Interviewer: What is the target, and where does the binder sit?

Designer: It is a bacterial enamine/imine deaminase. The binder, an antibody Fv, covers a mostly helical patch and neighbouring loops. All structures and effects on binding here are computed rather than measured, so they may be mistaken.

Interviewer: The target sequence is: MSKKQAFGASHVPLSPAVRAGDTVYISGQVPMGADGKIVDGGIEVQTAQVLENIKAALALAGASMEDVVKTTIWLEDARDFGRMNAIYATYFPKDPPARTTVESRLMIDIKIEIEAIAYAPQK

The starting antibody is: VH: QVQLVQSGAEVKKPGASVKVSCKAFGYTLTNFFIHWVRQAPGQGLEWVGWIFFSLGLARYAQKFQGRVTMTRDTSISTAYMELSRLRSDDTAVYYCARGRSTEDFGILAYWGQGTMVTVSS VL: DIQMTQSPSSVSASVGDRVTIACQASQSVYDDLNWYQQRPGKAPQLLIYKATSLQSGVPSRFSGSGSGTDFTLTINSLQPEDFATYYCQQDYFGELTFGGGTKLEIK

Predicted complex (target, then binder):
């Protein structure tokens, strides 16, 4: 028996969300809208869409944004840090998670990708 | 052509609320941030907050937290700012503004004409 | 919050003069600094964005310089229409914040 639960589906070899006991792992989210396309807009628009996608993936595993304990952020351009933070802060207004932010090339033509880890004990 | 047209002047008593509208003509506000900026008579510019039109996500300056609400109606390309529990020092011209494009967040290239809100007893 | 400090608060000058207006941020905003002109009774108008870029339709006598925390708006050879109030504003981090304004008056 597997000790983990996978949630959601993907065309590539990943699960949007995986629960292992009290811990939920969210695959890196990209700024893809409901239509399956990258949203039109700058870093602020893309950050909002990525964080909405994280919220949706967390919900598949019975978790929420306030359960998030760690995020990792990849930015295509490090100069986007401040403007990304302005939007990011609206999703974590209290007790923000631990965070790593780095500049990196991304696998597709986007400005930002974020992964998350949540601690969400089931009661 | 970018045009933002705001609702007309308001006179209110202390403790009341005011709702100001900002309508885009000839285009949709999808993926634009609409900012609200006010200016008391003879004073400087003061940022009130923004609304992201696509999602309705809003953030407010700390000074206005708990008294301001920003909303939008996507069907008529209109953003709204509502300020409650008005005080005499809320007397100001209230502007809406947006960037040059969806790539801009806070480069305020296009401004509404302003809405005078007067709060007096 | 990033606080924006403008100086001077007012300046008197003559047509043809060169005027500089300073703006200082409490922490680095990189080049995310914008300048606005406001004539009496009118909405502000964007002059300069990203510290140095001239907005379409703005005369070349206006220029912006600086980065990080220290920024300058320069108006070369003042014209009668330039007597207005000028504001700097950052859009890098946190709340959008404006400088206190600089009123440019005819001497």
């Amino acid at each position: 028996m597997s000790k983990k639960q996978a949630f959601g589906a993907s065309h590539v070899p990943l699960s949007p969300a995986v629960r292992a006991g009290d811990t939920v792992y969210i695959s890196g989210q990209v700024p893809m809208g409901a239509d399956g396309k990258i949203v039109d807009g700058g870093i602020e628009v893309q950050t909002a869409q990525v964080l909405e996608n994280i919220k949706a993936a967390l919900a598949l595993a019975g978790a929420s944004m306030e359960d998030v304990v760690k995020t990792t952020i990849w930015l295509e351009d490090a100069r986007d840090f401040g403007r990304m933070n302005a939007i990011y802060a609206t999703y974590f207004p209290k007790d923000p998670p631990a965070r790593t932010t780095v500049e990196s090339r991304l696998m597709i033509d986007i400005k930002i990708e974020i992964e998350a880890i949540a601690y969400a004990p089931q009661k | 052509q970018v045009q933002l047209v705001q609702s007309g002047a308001e006179v209110k008593k202390p403790g009341a609320s005011v709702k100001v509208s900002c309508k885009a003509f000839g285009y949709t506000l999808t993926n634009f941030f609409i900012h609200w900026v006010r200016q008391a008579p003879g004073q400087g510019l003061e940022w009130v907050g923004w609304i992201f039109f696509s999602l309705g996500l809003a953030r407010y300056a700390q000074k206005f937290q708990g008294r301001v609400t920003m909303t939008r109606d996507t069907s008529i390309s209109t953003a709204y700012m509502e300020l409650s529990r008005l005080r005499s020092d809320d007397t100001a011209v209230y502007y809406c503004a947006r960037g040059r494009s969806t790539e801009d967040f806070g480069i305020l290239a296009y401004w509404g004409q302003g809405t005078m809100v007067t709060v007096s007893s | 919050d990033i606080q924006m400090t403008q100086s001077p608060s007012s300046v008197s000058a003559s047509v043809g003069d060169r005027v500089t207006i300073a703006c200082q941020a409490s922490q680095s905003v990189y080049d995310d600094l914008n300048w606005y002109q406001q004539r009496p009774g009118k909405a502000p108008q964007l002059l300069i964005y990203k510290a140095t870029s001239l907005q379409s339709g703005v005369p070349s006598r206006f220029s912006g310089s600086g980065s990080g925390t220290d920024f300058t708006l320069t108006i070369n050879s003042l014209q009668p229409e330039d007597f207005a109030t000028y504001y700097c504003q950052q859009d890098y981090f946190g709340e959008l914040t404006f400088g206190g304004g600089t009123k440019l008056e005819i001497k």

How do we tell the residues apart?

Designer: H: marks the heavy chain and L: the light chain, while target residues have no prefix. Numbering runs sequentially along each chain. Each trial is compared with the working design, the best so far.

Interviewer: Start with L:K50Y, in CDR-L2. Which way does it shift affinity?

Designer: Downward, by prediction. L:Lys50 lies near the target's Arg83, so removing its positive charge might ease repulsion. Yet the tyrosine variant has no reliable modelled pose, and the contacts don't explain the loss. Lysine stays.

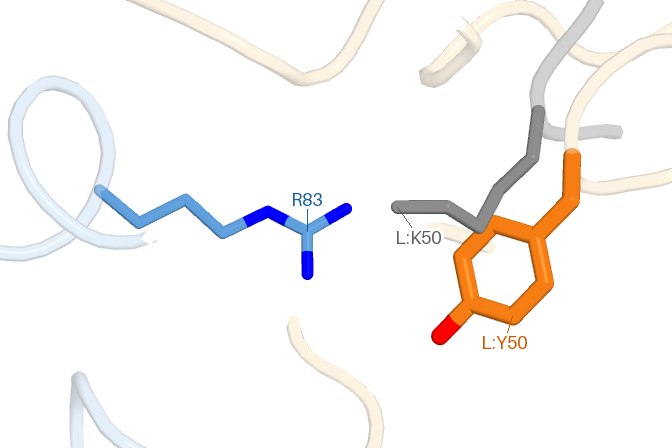
L:K50Y beside target Arg83, with the old side chain gray, the new one orange and the target residue blue. In every panel, a dashed line is a polar contact in that particular model; the text follows the consensus of the predictions, so the two can differ.

Interviewer: Does the antibody attach better after H:L57T, in CDR-H2?

Designer: No, it is predicted to attach far less well. H:Leu57 rests against Tyr91. Threonine is shorter and more polar, so it may cover that ring poorly, though its placement is uncertain. Leucine is kept.

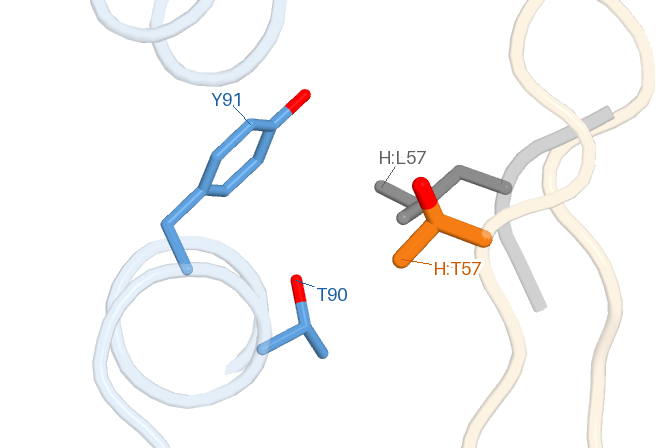
H:L57T with target Thr90 and Tyr91.

Interviewer: Evaluate H:N31F with H:W50T: better binder, worse or equivalent?

Designer: A far worse binder, as computed. H:Asn31 in CDR-H1 hydrogen-bonds to the Asp40 backbone and touches Val45, while H:Trp50 in CDR-H2 lies against Ile87. Phenylalanine cannot make that bond, and threonine lacks tryptophan's broad face. No dependable pose emerges, and either substitution could be responsible. Both are dropped.

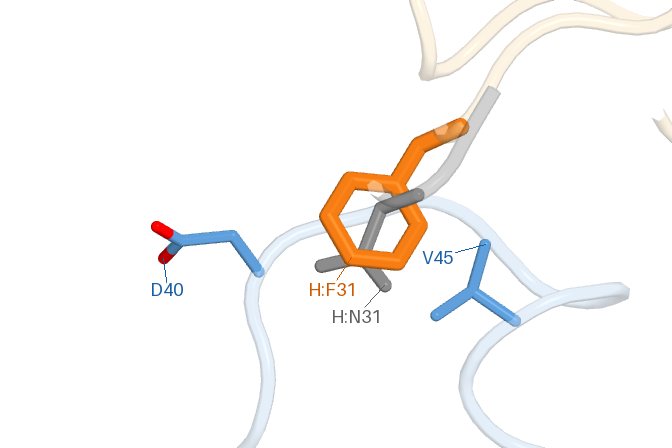
H:N31F with target Asp40 and Val45.

Interviewer: True or false: H:F52L with H:F105M costs some binding.

Designer: False; predicted binding improves, and both enter the working design. H:Phe52 in CDR-H2 presses on Val45 and Ala48, which leucine only grazes, while nearby H:Leu55 gains contact with Ala48. In CDR-H3, H:Met105 lies against Glu44 as the phenylalanine did. Trading rigid rings for more adaptable side chains may let the loops settle against the helix, but neither substitution can take the credit alone.

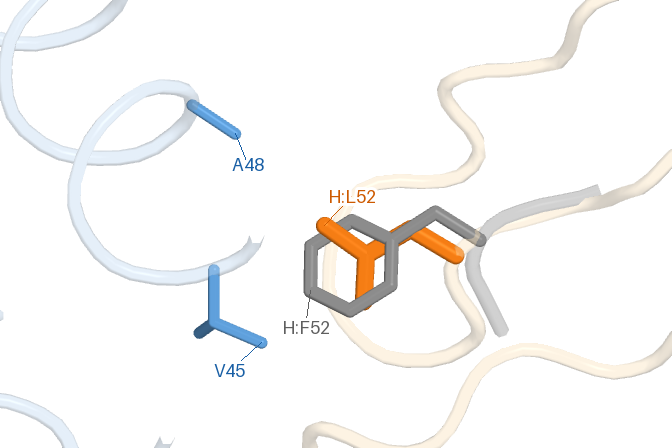
H:F52L with target Val45 and Ala48.

Interviewer: Could L:F93Y, in CDR-L3, boost binding?

Designer: Yes, a boost is predicted, and it carries forward. L:Phe93 sits against Gly82, whereas tyrosine only brushes Gly82 and Ala86. Its hydroxyl may suit a partly exposed position, but the contacts offer no clear reason for the gain.

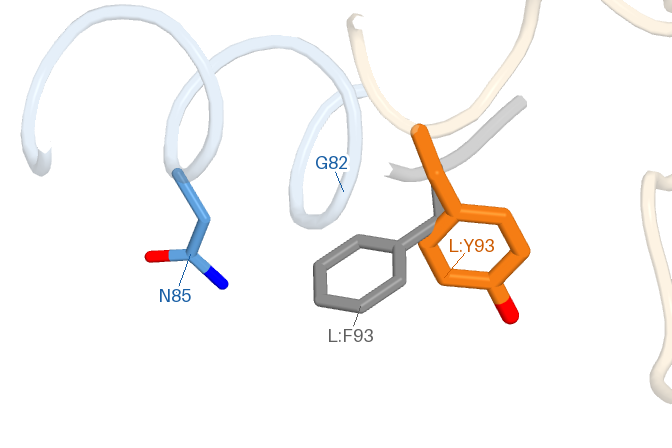
L:F93Y with target Gly82 and Asn85.

Interviewer: What happens when the antibody carries H:R59V and H:T102Q?

Designer: Predicted binding deteriorates sharply, so neither is kept. H:Arg59 in CDR-H2 hydrogen-bonds to the Ala86 backbone. H:Thr102 in CDR-H3 rests on Asp40, hydrogen-bonds to it, and pairs backbone to backbone with Gly42. Valine cannot replace arginine's bond, and glutamine may fit differently, but without a trustworthy pose this trial cannot separate their effects.

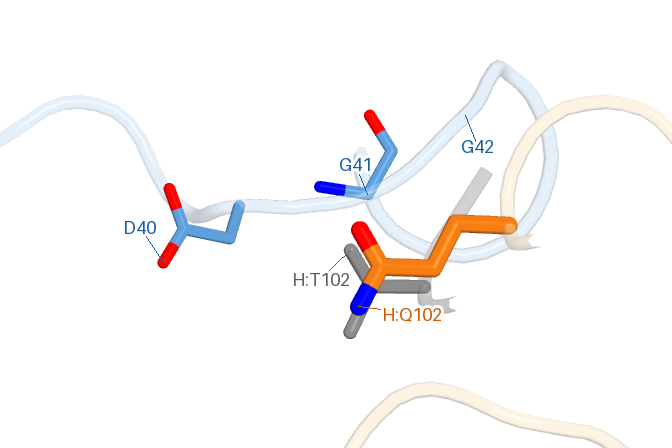
H:T102Q with target Asp40, Gly41 and Gly42.

Interviewer: Predict the direction in which H:A58P moves affinity.

Designer: Downward; affinity is expected to drop. H:Ala58 in CDR-H2 just grazes Thr90, and proline makes no lasting target contact. Proline restricts the backbone and removes its amide hydrogen, which may disturb the stretch between H:Leu57 and H:Arg59. Alanine stays.

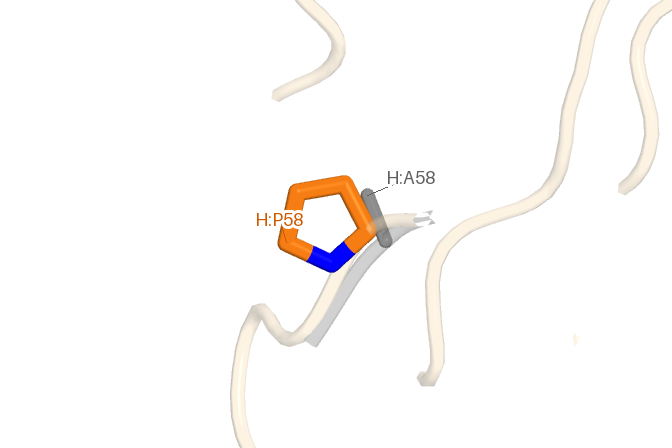
A close-up of H:A58P.

Interviewer: With H:R59V alone, does it attach better than before?

Designer: No, it attaches less well in the prediction, so arginine remains. Valine loses the bond to the Ala86 backbone and only skims Ala86 and Thr90. A new salt bridge between L:Asp31 and the target's Arg79 apparently doesn't compensate. The loss is smaller than with the earlier pair, suggesting that H:T102Q adds harm there.

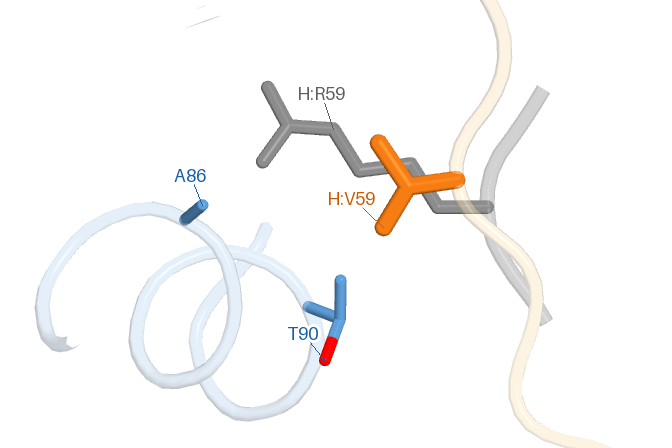
H:R59V with target Ala86 and Thr90.

Interviewer: How do you rate H:L52V: better, worse or equivalent?

Designer: Far worse in predicted binding. H:Leu52 touches Val45 and Ala48 only lightly, and the valine variant cannot be placed with confidence. Valine may be too short, or its branching near the backbone may distort the loop. Although leucine replaces a larger residue in a favorable pair, shrinking further doesn't help, and leucine stays.

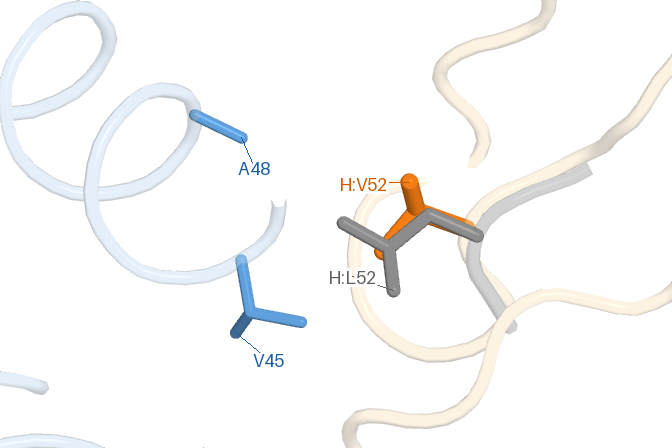
H:L52V with target Val45 and Ala48.

Interviewer: True or false: H:T102K gives up some binding.

Designer: False; computed binding is about the same. Lysine exchanges threonine's hydrogen bond to Asp40 for a salt bridge, lies along Asp40 and Gly41, and preserves the backbone bond with Gly42. Meanwhile H:Leu55 loses contact with Glu52, so gains and losses may cancel. The working design keeps threonine.

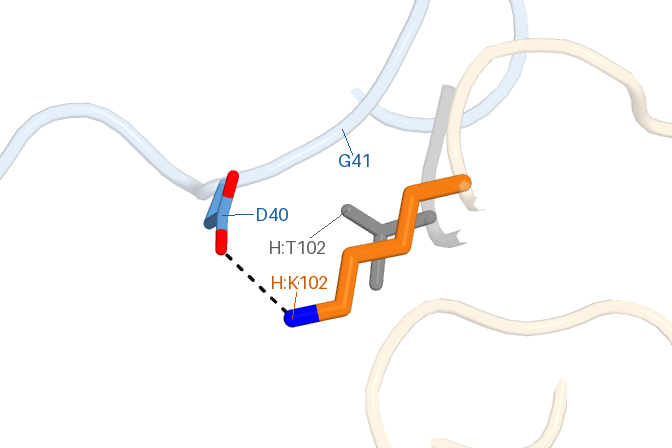
H:T102K with target Asp40 and Gly41.

Interviewer: Could H:L55N with H:L57F strengthen binding?

Designer: No, the pair is predicted to weaken it greatly. In CDR-H2, H:Leu55 covers Ala48 and Glu52, and H:Leu57 covers Thr90 and Tyr91. Asparagine sacrifices nonpolar surface, and phenylalanine may crowd its neighbours. With no convincing pose, I can't assign the loss to either one. Both leucines stay.

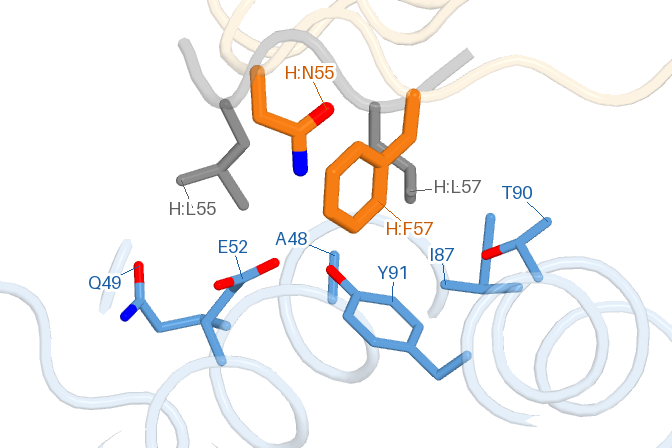
H:L55N and H:L57F with target Ala48, Gln49, Glu52, Ile87, Thr90 and Tyr91.

Interviewer: What happens to binding with H:N31Q?

Designer: It is expected to deteriorate. In this working design H:Asn31 sits against Val45, while glutamine makes only glancing contact with Val39, Asp40 and Val45. The amide is the same, so the extra methylene may spoil a close fit. Asparagine is retained.

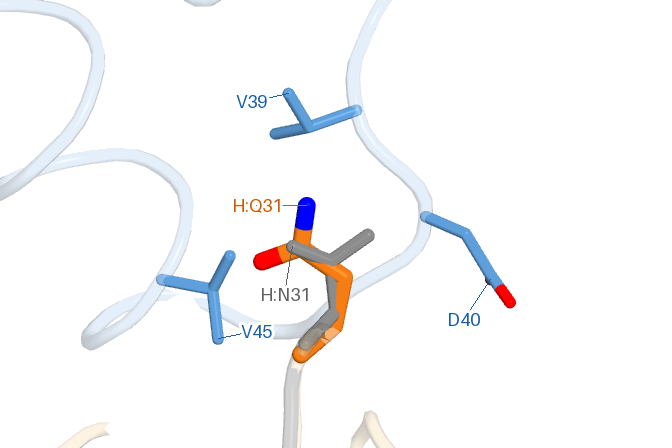
H:N31Q with target Val39, Asp40 and Val45.

Interviewer: Which way does L:Y92E, in CDR-L3, shift affinity?

Designer: Upward, by prediction, and it joins the working design. L:Tyr92 leans on Gly82 and Arg83 and hydrogen-bonds to the backbone of each. Glutamate scarcely reaches them, but H:Asn31 gains packing against Asp40, and H:Leu55 against Gln49. A negative charge may suit the surroundings of Arg83, although no salt bridge appears, or the heavy chain may simply seat better.

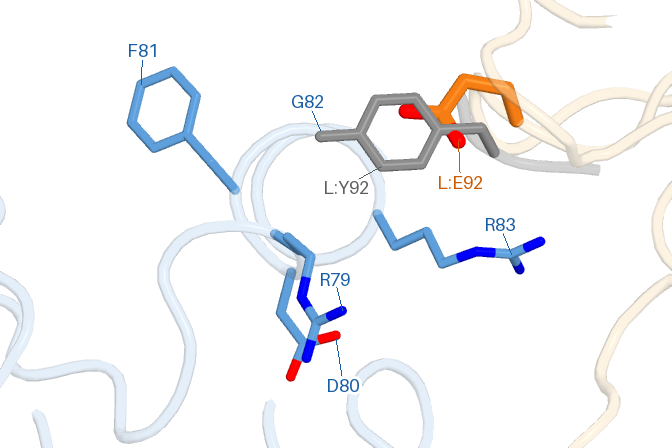
L:Y92E with target Arg79, Asp80, Phe81, Gly82 and Arg83.

Interviewer: Does the antibody hold on better after H:N31K?

Designer: No, modelled binding is weaker, so asparagine stays. H:Asn31 now hydrogen-bonds to the Asp40 backbone and nestles against Asp40 and Val45. Lysine merely brushes both, forming no salt bridge. H:Trp50 and H:Arg59 gain packing against Ala86, and L:Asp91 gains a backbone hydrogen bond to Arg83, but H:Leu55 loses Ala48 and Gln49. Again, a longer side chain seems to fit poorly here.

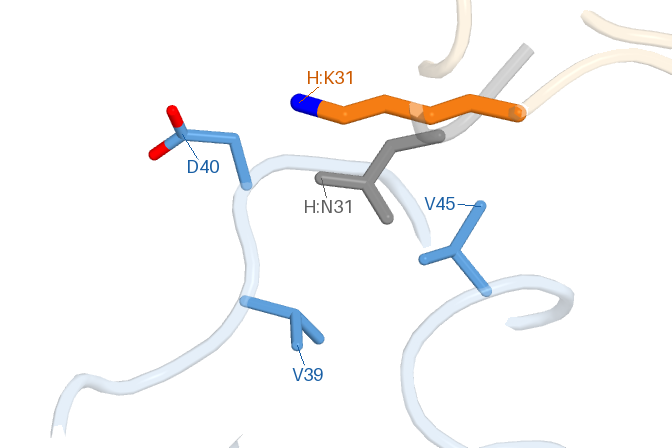
H:N31K with target Val39, Asp40 and Val45.

Interviewer: Evaluate H:F33S, in CDR-H1: better, worse or equivalent?

Designer: A much worse binder, as predicted. H:Phe33 spans Glu44, Val45 and Ile87, while serine holds no steady contact. Elsewhere H:Leu57 trades Tyr91 for Ile87, H:Leu55 loses Gln49, H:Arg59 gains packing against Ala86, and L:Tyr30 meets Arg79. That rearrangement apparently cannot replace a ring bridging two helices. Phenylalanine stays.

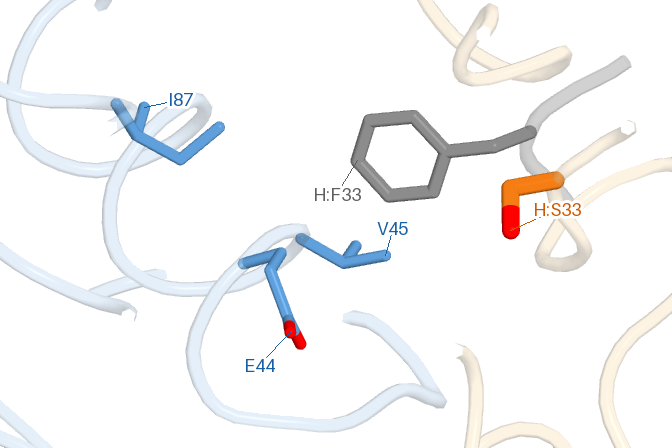
H:F33S with target Glu44, Val45 and Ile87.

Interviewer: Which design ranks best overall?

Designer: The one carrying H:F52L, H:F105M, L:Y92E and L:F93Y. It is predicted to bind far better than the start, with moderate confidence in its interface.

Its sequence is: VH: QVQLVQSGAEVKKPGASVKVSCKAFGYTLTNFFIHWVRQAPGQGLEWVGWILFSLGLARYAQKFQGRVTMTRDTSISTAYMELSRLRSDDTAVYYCARGRSTEDMGILAYWGQGTMVTVSS VL: DIQMTQSPSSVSASVGDRVTIACQASQSVYDDLNWYQQRPGKAPQLLIYKATSLQSGVPSRFSGSGSGTDFTLTINSLQPEDFATYYCQQDEYGELTFGGGTKLEIK

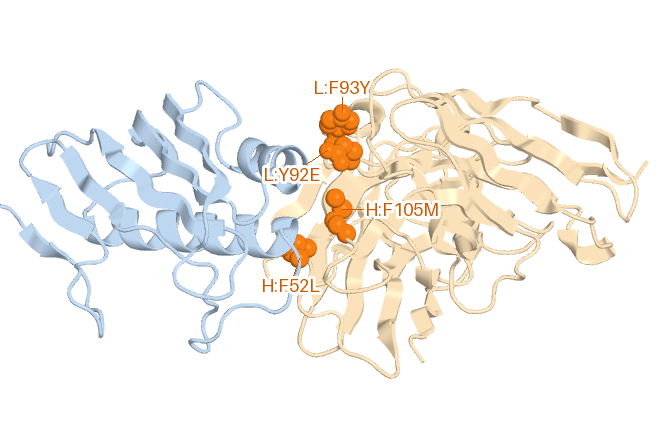
The final complex, with the target pale blue, the antibody pale orange and side chains that differ from the start as orange spheres.

Interviewer: What does this target want from a binder?

Designer: The predictions favor a nonpolar heavy-chain surface across the helices. Aromatic H:Phe33 and H:Trp50 meet Ile87, H:Leu55 covers Ala48, Gln49 and Glu52, and H:Leu57 covers Thr90 and Tyr91. H:Leu52 and H:Met105 are preferred as a pair over phenylalanines.

Around that surface, they favor well-placed polar groups. Compact H:Asn31 and long H:Arg59 bond to the target backbone, and H:Glu103 forms a salt bridge with Lys111, though no trial varies it. H:Thr102 bonds to Gly42 through its backbone, and lysine serves about equally there. On the light chain, they prefer L:Glu92 and L:Tyr93 despite faint contacts, and L:Lys50 over tyrosine.

They argue against removing the H:Phe33 ring, shortening H:Leu52, H:Leu57 or H:Arg59, lengthening H:Asn31, or replacing H:Ala58 with proline. Nor does adding a salt bridge or removing a like charge necessarily improve predicted binding.